# Nanobody substitutions at a helical site on a MarR-type protein

A lone arginine supplied the only positive charge in a helical site otherwise made up of hydrophobic, polar and acidic residues. The site belonged to the target, an HTH MarR-type domain-containing protein from Chloroflexota, and the binder was a nanobody (VHH). All structures were predicted, and every statement about binding rested on computed assessments of their interfaces, not on measurement.

Target sequence, possibly one domain of the protein: MVAACVCLNLRKMSRTITQMYDDALKPSGLRSTQLPVLVTLVSNGPMTVSRMADDLVMDRTSLSRLLRPLVTRGLIRMTPGADRRTRELSITPRGRESVVAAIPMWDTIQNEVLARLGQRRWRDLSDSLSVAAAFGR

Starting nanobody: EVQLVESGGGVVQPGGSLRLSCVASRITHSGLFMAWYRQTPGNQRDWLATILDDGTTKYADSVKGRFTVSRDNAKNTVYLQMNSLRPEDTALYYCRDLITNYWGQGTLVTVSS

Structure prediction before any mutation:
């Protein structure tokens, strides 16, 4: 039962990979969960917390907790939106500096993980993840 | 999908200079978010420099002071100015779109007497 549980196995994999990326990114001052937030803001520009939550498949409360250290450290700015339930996120110059610092560290761990999995296994896993991500639709 | 074409590689003597270009087309995201890498046979690609759309840059210690990355947004082009070239700079040089993770095919730089 436990060995066949899809949910538990995905959580185990996520925890293991997250720890590897957190360790690799440590010199940048970023955690693996924070880097996607910053990269999203770099690529898309300012956006609402609701849009970010949808993009990351997170509930708003969990995203707010993730965002708090980034705001406190001055890597992002959170301002009121046009609606009292909306908040707007933007990346700061300090946040951009953190992203560029993280790139070579991310490359190092990305290359290690892909080398250990192999290109074929990663391709198959990536395809399966894309299929499963669509289940919530 | 993004397409990246590197150019400007060639043969140069030690101490010489080259300017590489990376022309991007079919960009679906705003701005240029690019990095330069190089690769020697049998090795992984080494990160050299990054440039973001607002001019934010960072360089690897091995090239800092010798290489300069710049951009021309009107031409969708990123440049790598390489000065004081050494034989160990001989490599295939790639640009990479950081948003899509697409790579160009590379341009060869050879530094030899």
């Amino acid at each position: 039962m436990v060995a066949a549980c899809v949910c538990l196995n995905l959580r185990k994999m996520s925890r293991t990979i997250t720890q590897m990326y957190d360790d690799a990114l440590k010199p940048s001052g970023l955690r693996s969960t924070q880097l996607p937030v910053l990269v999203t803001l770099v690529s898309n520009g300012p956006m609402t917390v609701s849009r970010m939550a949808d993009d990351l498949v997170m509930d708003r409360t969990s995203l707010s907790r993730l965002l708090r250290p980034l705001v406190t450290r001055g890597l992002i700015r959170m301002t009121p939106g046009a609606d009292r339930r909306t908040r707007e996120l933007s990346i700061t110059p300090r946040g951009r500096e953190s992203v560029v610092a993280a790139i070579p560290m991310w490359d190092t761990i990305q290359n290690e993980v892909l080398a250990r999995l192999g290109q074929r296994r990663w391709r198959d896993l990536s395809d399966s993840l894309s299929v499963a991500a669509a289940f919530g639709r | 999908e993004v397409q990246l074409v590197e150019s400007g590689g060639g043969v140069v003597q030690p101490g010489g200079s080259l300017r590489l270009s990376c022309v991007a087309s079919r960009i679906t995201h705003s701005g240029l978010f690019m990095a330069w890498y190089r690769q020697t046979p049998g090795n992984q690609r080494d990160w050299l420099a990054t440039i973001l759309d607002d001019g934010t840059t960072k360089y690897a210690d091995s090239v800092k002071g010798r290489f300069t990355v710049s951009r021309d947004n009107a031409k969708n082009t990123v440049y790598l100015q390489m000065n004081s070239l050494r034989p160990e700079d001989t490599a295939l040089y790639y640009c990479r779109d950081l948003i899509t993770n697409y790579w160009g095919q590379g341009t060869l730089v050879t530094v030899s007497s």

Residues were numbered sequentially along each chain, not by an antibody scheme. Each variant was built on and compared with the current lead, initially the starting nanobody, and all substitutions were in the binder.

## 1. Positions 30, 31 and 33

Changing serine 30 to arginine, glycine 31 to leucine and phenylalanine 33 to leucine, all in CDR1, was predicted to be neutral. Arg30 lost the serine's hydrogen bond to the backbone of target Ser43, and position 31 still made no lasting contact. Whereas Phe33 had rested against target Val42, Leu33 only grazed target Val99, Val100 and Ile103. Binder Leu32 settled against target Val42 and Ser43, perhaps offsetting these losses. The starting design remained the lead.

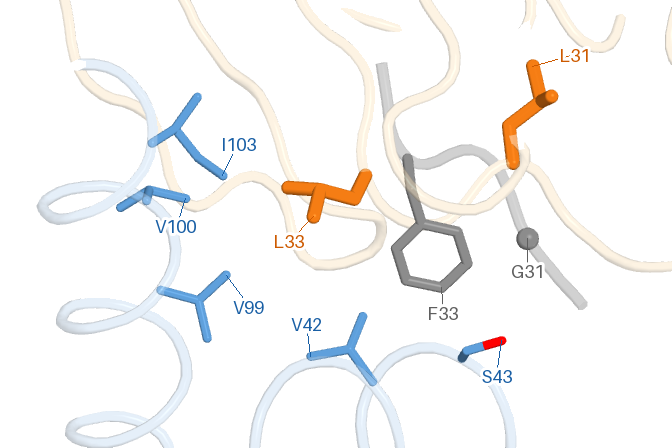
Phenylalanine 33 to leucine and glycine 31 to leucine near target Val42, Ser43 and Ile103, with old side chains gray, new ones orange and target residues blue. Throughout, dashed lines are the polar contacts of just the one model drawn; only those that persist from model to model count as bonds in the text.

## 2. Positions 30, 33 and 98

A variant combining serine 30 to arginine, phenylalanine 33 to tyrosine and leucine 98 to valine came out level in the prediction and was not adopted. Arg30 gave up the hydrogen bond to target Ser43, but Tyr33 formed one to the backbone of target Val42 and lay against both residues. In CDR3, the shorter Val98 preserved the contact with target Ile103. The polar gain and loss may have cancelled.

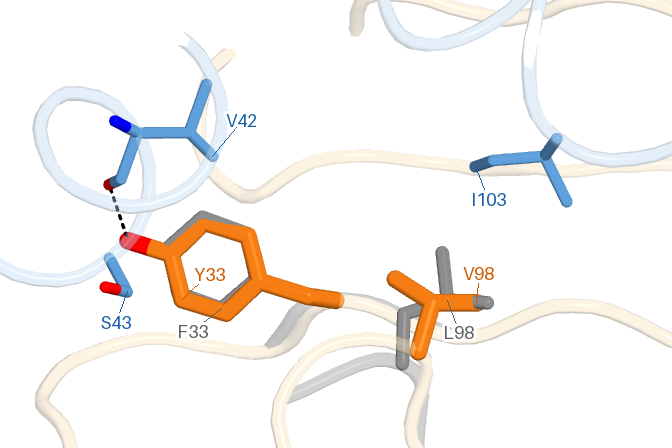
Phenylalanine 33 to tyrosine and leucine 98 to valine, with target Val42, Ser43 and Ile103.

## 3. Position 58

The substitution of lysine 58 to asparagine in CDR2 made the nanobody more likely to bind, by the model. Lysine had leaned on target Val100 and Ala101, whereas asparagine stayed against Val100 and hydrogen-bonded to its backbone. A short, neutral amide probably suited this uncharged patch better than a long, charged side chain. Elsewhere, binder Gly31 gained a backbone-to-backbone hydrogen bond with target Ser43, and binder Phe33 reached target Val39 and Val99. This variant became the current lead.

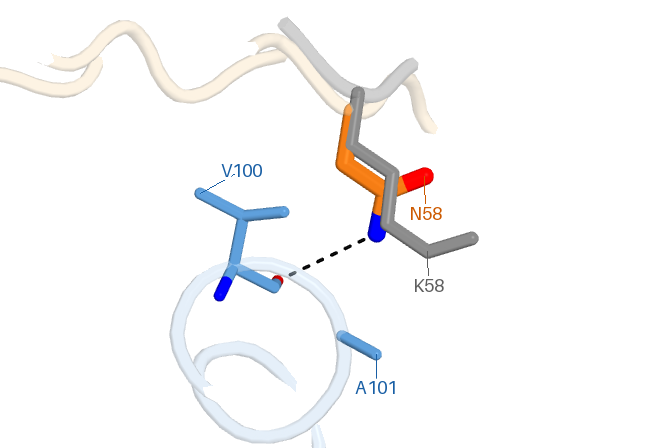
Lysine 58 to asparagine, with target Val100 and Ala101.

## 4. Positions 53, 54 and 99

Together, aspartate 53 to glutamate, aspartate 54 to threonine and isoleucine 99 to lysine were predicted to be strongly deleterious, and none was kept. In CDR2, Glu53 maintained a salt bridge with target Arg96, but Thr54 lost both the bridge and the packing that aspartate had provided. In CDR3, Lys99 merely brushed target Val42 and Ser43, where isoleucine had sat against Ser43. The CDR1 hydrogen bonds to target Ser43 also disappeared. Reduced charge pairing was a plausible cause, although it was not isolated.

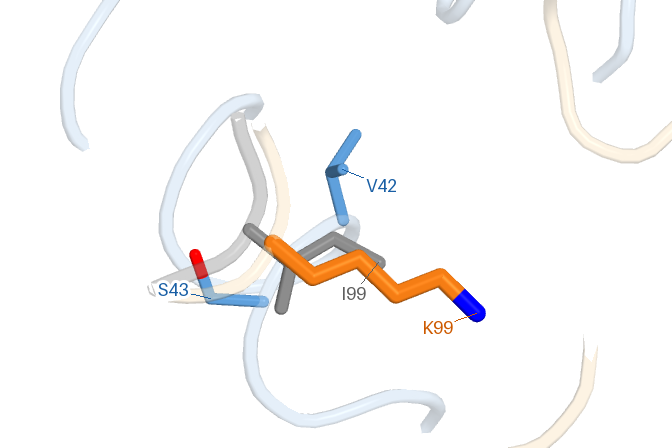
Isoleucine 99 to lysine near target Val42 and Ser43, with the old binder superimposed on the new pose.

## 5. Positions 33, 50 and 98

The combination of phenylalanine 33 to tyrosine, threonine 50 to asparagine and leucine 98 to aspartate came out far behind in the prediction and was dropped. The model could not place this variant reliably, so its contacts were unknown. In the lead, Phe33 had met a hydrophobic cluster, Thr50 had touched target Val100, and Leu98 had covered target Ile103. Because Tyr33 had been tolerated in variant 2, suspicion fell more on the amide and the charge introduced opposite nonpolar side chains.

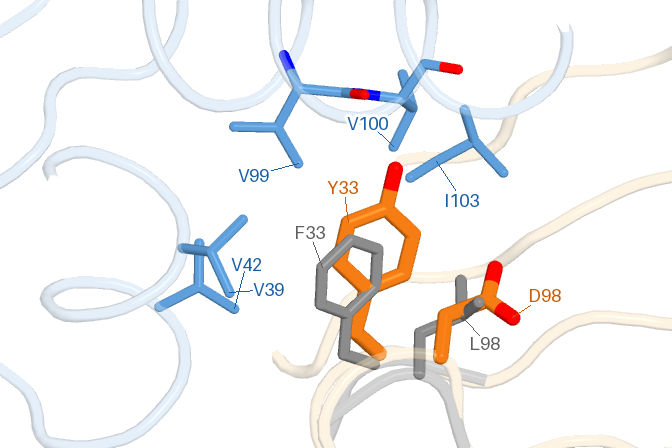
Phenylalanine 33 to tyrosine and leucine 98 to aspartate, overlaid on the earlier design's pose, with target Val39, Val42, Val99, Val100 and Ile103.

## 6. Position 56

Changing threonine 56 to tryptophan left the nanobody far less likely to bind, by the model. The small CDR2 threonine had fitted against target Arg96, Glu97 and Val100, while the variant had no dependable binding arrangement. The indole ring may have been too bulky to lie against this helix. Threonine was retained.

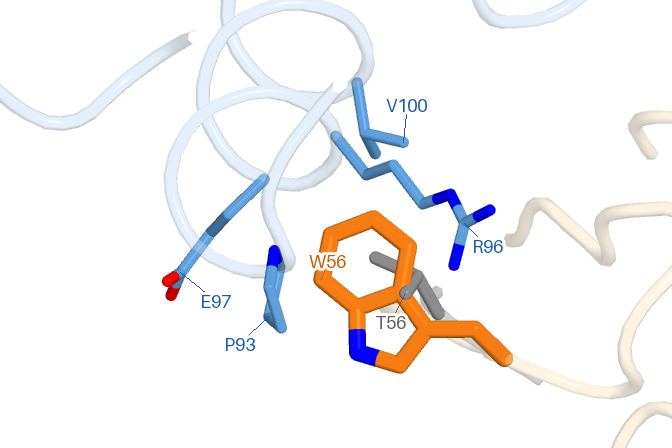
Threonine 56 to tryptophan, with target Pro93, Arg96, Glu97 and Val100.

## 7. Positions 30, 32 and 101

With serine 30 to arginine, leucine 32 to proline and asparagine 101 to aspartate, the design came out ahead in the prediction. Leu32 had only skimmed target Val42, but Pro32 nestled against both Val42 and Ser43. Arg30 retained the hydrogen bond to the target Ser43 backbone, although binder Gly31 lost its own. Position 101 in CDR3 made no persistent contact before or after. Proline's rigid ring may have steadied CDR1 against the helix, but its contribution could not be separated from the others. All three substitutions entered the current lead.

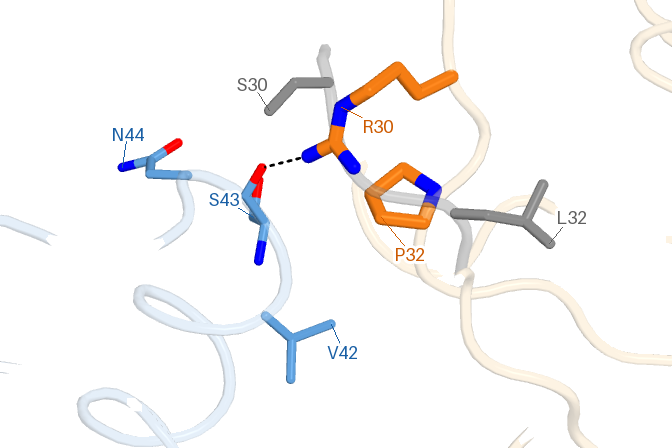
Serine 30 to arginine and leucine 32 to proline near target Val42, Ser43 and Asn44, with the old binder superimposed on the new pose.

## 8. Positions 32, 50 and 54

Proline 32 to leucine, threonine 50 to phenylalanine and aspartate 54 to glutamine were jointly predicted to be highly deleterious. No trustworthy placement emerged. The substitutions removed the proline beside target Val42 and Ser43, put a large ring where threonine had met target Val100, and eliminated a charge paired with target Arg96. Any of these could have contributed, and the lead was unchanged.

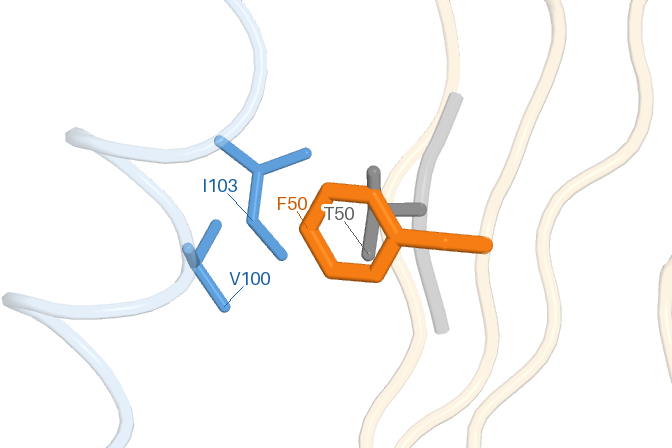
Threonine 50 to phenylalanine, with target Val100 and Ile103.

## 9. Position 33

On its own, phenylalanine 33 to tryptophan put the design far behind in the prediction. Both rings contacted target Val39, Val42, Val99 and Ile103, and the only loss was between binder Leu52 and target Val42. The larger ring may have crowded its neighbours, but the contacts did not explain so large a decline. The substitution was discarded.

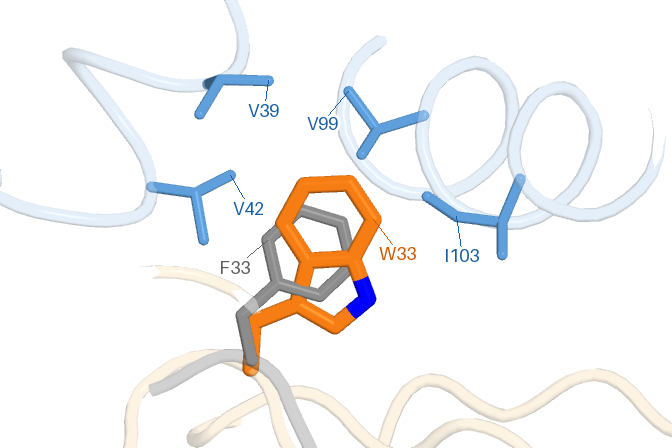
Phenylalanine 33 to tryptophan, with target Val39, Val42, Val99 and Ile103.

## 10. Positions 32, 52 and 98

A variant carrying proline 32 to asparagine, leucine 52 to glutamine and leucine 98 to alanine was less likely to bind, by the model, and was set aside. Asn32 lost the proline's hold on target Val42 and Ser43. In CDR2, Leu52 had spanned target Val42, Arg96 and Val100, whereas glutamine reached only Val100. Ala98 still touched target Ile103, while binder Phe33 shifted from target Val39 and Ile103 toward Arg96 and Val100. Poorer hydrophobic coverage was a likely explanation.

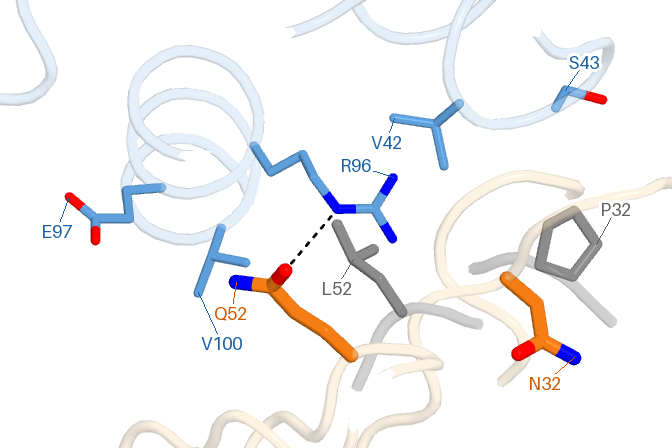
Leucine 52 to glutamine and proline 32 to asparagine, with target Val42, Ser43, Arg96 and Val100.

## 11. Positions 28, 33 and 100

The set of threonine 28 to aspartate, phenylalanine 33 to leucine and threonine 100 to asparagine was predicted to be beneficial and was carried into the current lead. Binder positions 28 in CDR1 and 100 in CDR3 had no stable target contact in either form. Of the cluster that phenylalanine had touched, Leu33 retained only target Ile103, while binder Leu98 gained contact with target Trp106. These changes did not clearly explain the gain. Leu33 had also appeared in the neutral variant 1, so it could not be credited alone.

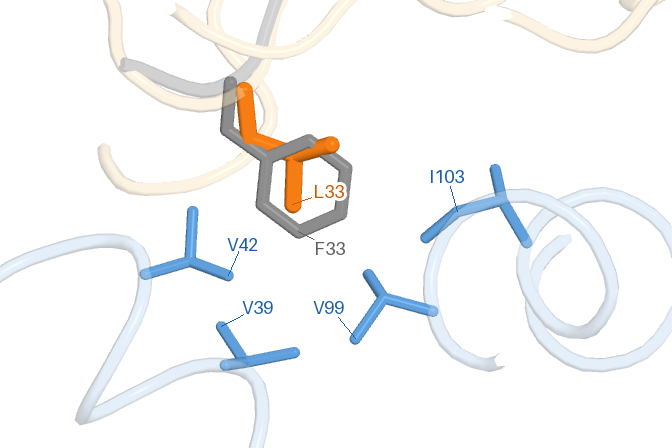
Phenylalanine 33 to leucine, with target Val39, Val42, Val99 and Ile103.

## 12. Positions 50, 54 and 98

After threonine 50 to isoleucine, aspartate 54 to phenylalanine and leucine 98 to arginine, the nanobody came out behind in the prediction. Ile50 added target Ile103 to the existing Val100 contact. Phe54 lay against target Arg96 but could not pair with its charge, and the salt bridge from binder Asp53 vanished too. Arg98 exchanged packing against target Ile103 and Trp106 for a salt bridge with target Asp107. The new contacts apparently did not repay the losses, and the lead stood.

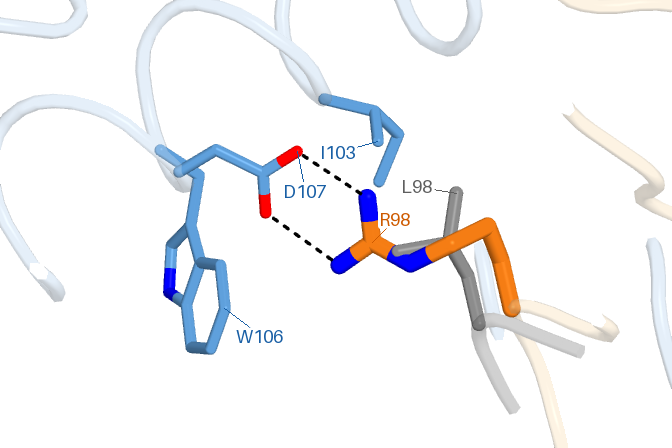
Leucine 98 to arginine, with target Ile103, Trp106 and Asp107.

## 13. Positions 33, 52 and 58

Leucine 33 to methionine, leucine 52 to isoleucine and asparagine 58 to glutamine were predicted to be deleterious as a group and were not retained. Met33 contacted target Val39, Val42 and Val99 instead of Ile103, and Ile52 no longer reached target Val42. Gln58 stayed against target Val100 but lost the backbone hydrogen bond. Each substitution conserved the side chain's general chemistry, suggesting that length and branching also mattered.

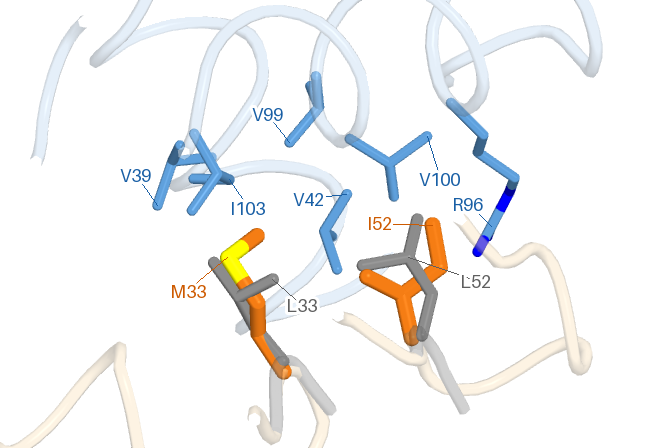
Leucine 52 to isoleucine and leucine 33 to methionine, with target Val39, Val42, Arg96, Val99, Val100 and Ile103.

## 14. Positions 53, 54 and 58

Changing aspartate 53 to methionine, aspartate 54 to methionine and asparagine 58 to tyrosine made the design much less likely to bind, by the model. Its position on the target was too uncertain to assign contacts. It lacked the acidic partners of target Arg96 and the amide that had bonded to the target Val100 backbone, which probably left CDR2 poorly anchored. The current lead was kept.

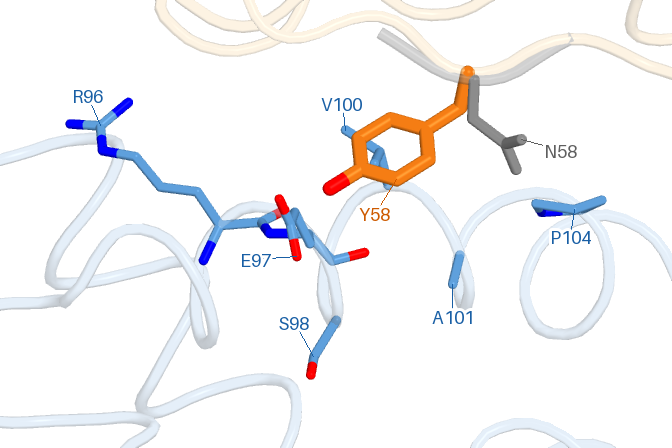
Asparagine 58 to tyrosine, overlaid on the earlier design's pose, with target Arg96, Glu97, Val100, Ala101 and Pro104.

## 15. Positions 52, 56 and 58

The variant with leucine 52 to phenylalanine, threonine 56 to tyrosine and asparagine 58 to valine fell far behind in the prediction and was not adopted. Phe52 kept the leucine's partners. Tyr56 met target Pro93 and Arg96 and hydrogen-bonded to Glu97, but left Val100. Val58 touched target Val100 without asparagine's hydrogen bond. In the framework, binder Tyr37 and Trp47 lost their packing against target Asp107 and Pro104, respectively, suggesting that the bulkier CDR2 had shifted the wider interface.

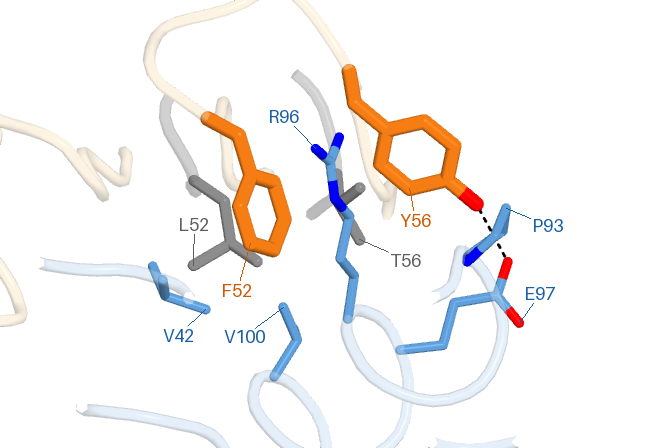
Leucine 52 to phenylalanine and threonine 56 to tyrosine, with target Val42, Pro93, Arg96, Glu97 and Val100.

## The resulting design and the target's preferences

Variant 11 was the best overall and came out far ahead of the starting nanobody in the prediction. It carried Asn58 from variant 3; Arg30, Pro32 and Asp101 from variant 7; and its own Asp28, Leu33 and Asn100.

Final nanobody: EVQLVESGGGVVQPGGSLRLSCVASRIDHRGPLMAWYRQTPGNQRDWLATILDDGTTNYADSVKGRFTVSRDNAKNTVYLQMNSLRPEDTALYYCRDLINDYWGQGTLVTVSS

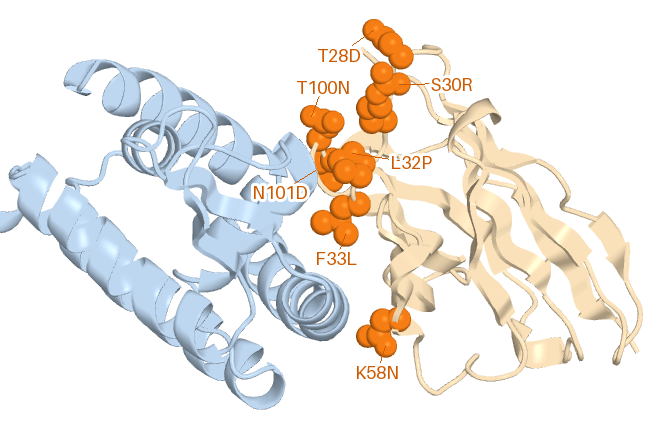
The whole final complex, with the target pale blue, the binder pale orange and side chains that differ from the start as orange spheres.

The predictions favored modestly sized side chains over the target's hydrophobic centre. Binder Pro32 lay against target Val42 and Ser43, with binder Ile99 also meeting Ser43. Binder Leu33 and Leu98 covered target Ile103, and binder Thr50, Leu52 and Thr56 surrounded target Val100. Framework Trp47 rested on target Pro104.

Around that centre, the predictions favored matched polar groups: acidic binder residues 53 and 54 facing target Arg96, and the binder's Tyr37 and its own Arg96 facing target Asp107. A short amide at binder position 58, able to hydrogen-bond to the target Val100 backbone, was the only predicted gain traced to a single substitution.

The clearest thing to avoid was tryptophan at binder position 33 or 56, each strongly deleterious on its own in the prediction. With less certainty, because the substitutions came in groups, the model also disfavored removing the charge at 54, replacing the asparagine at 58, making 52 polar or placing a charge at 98.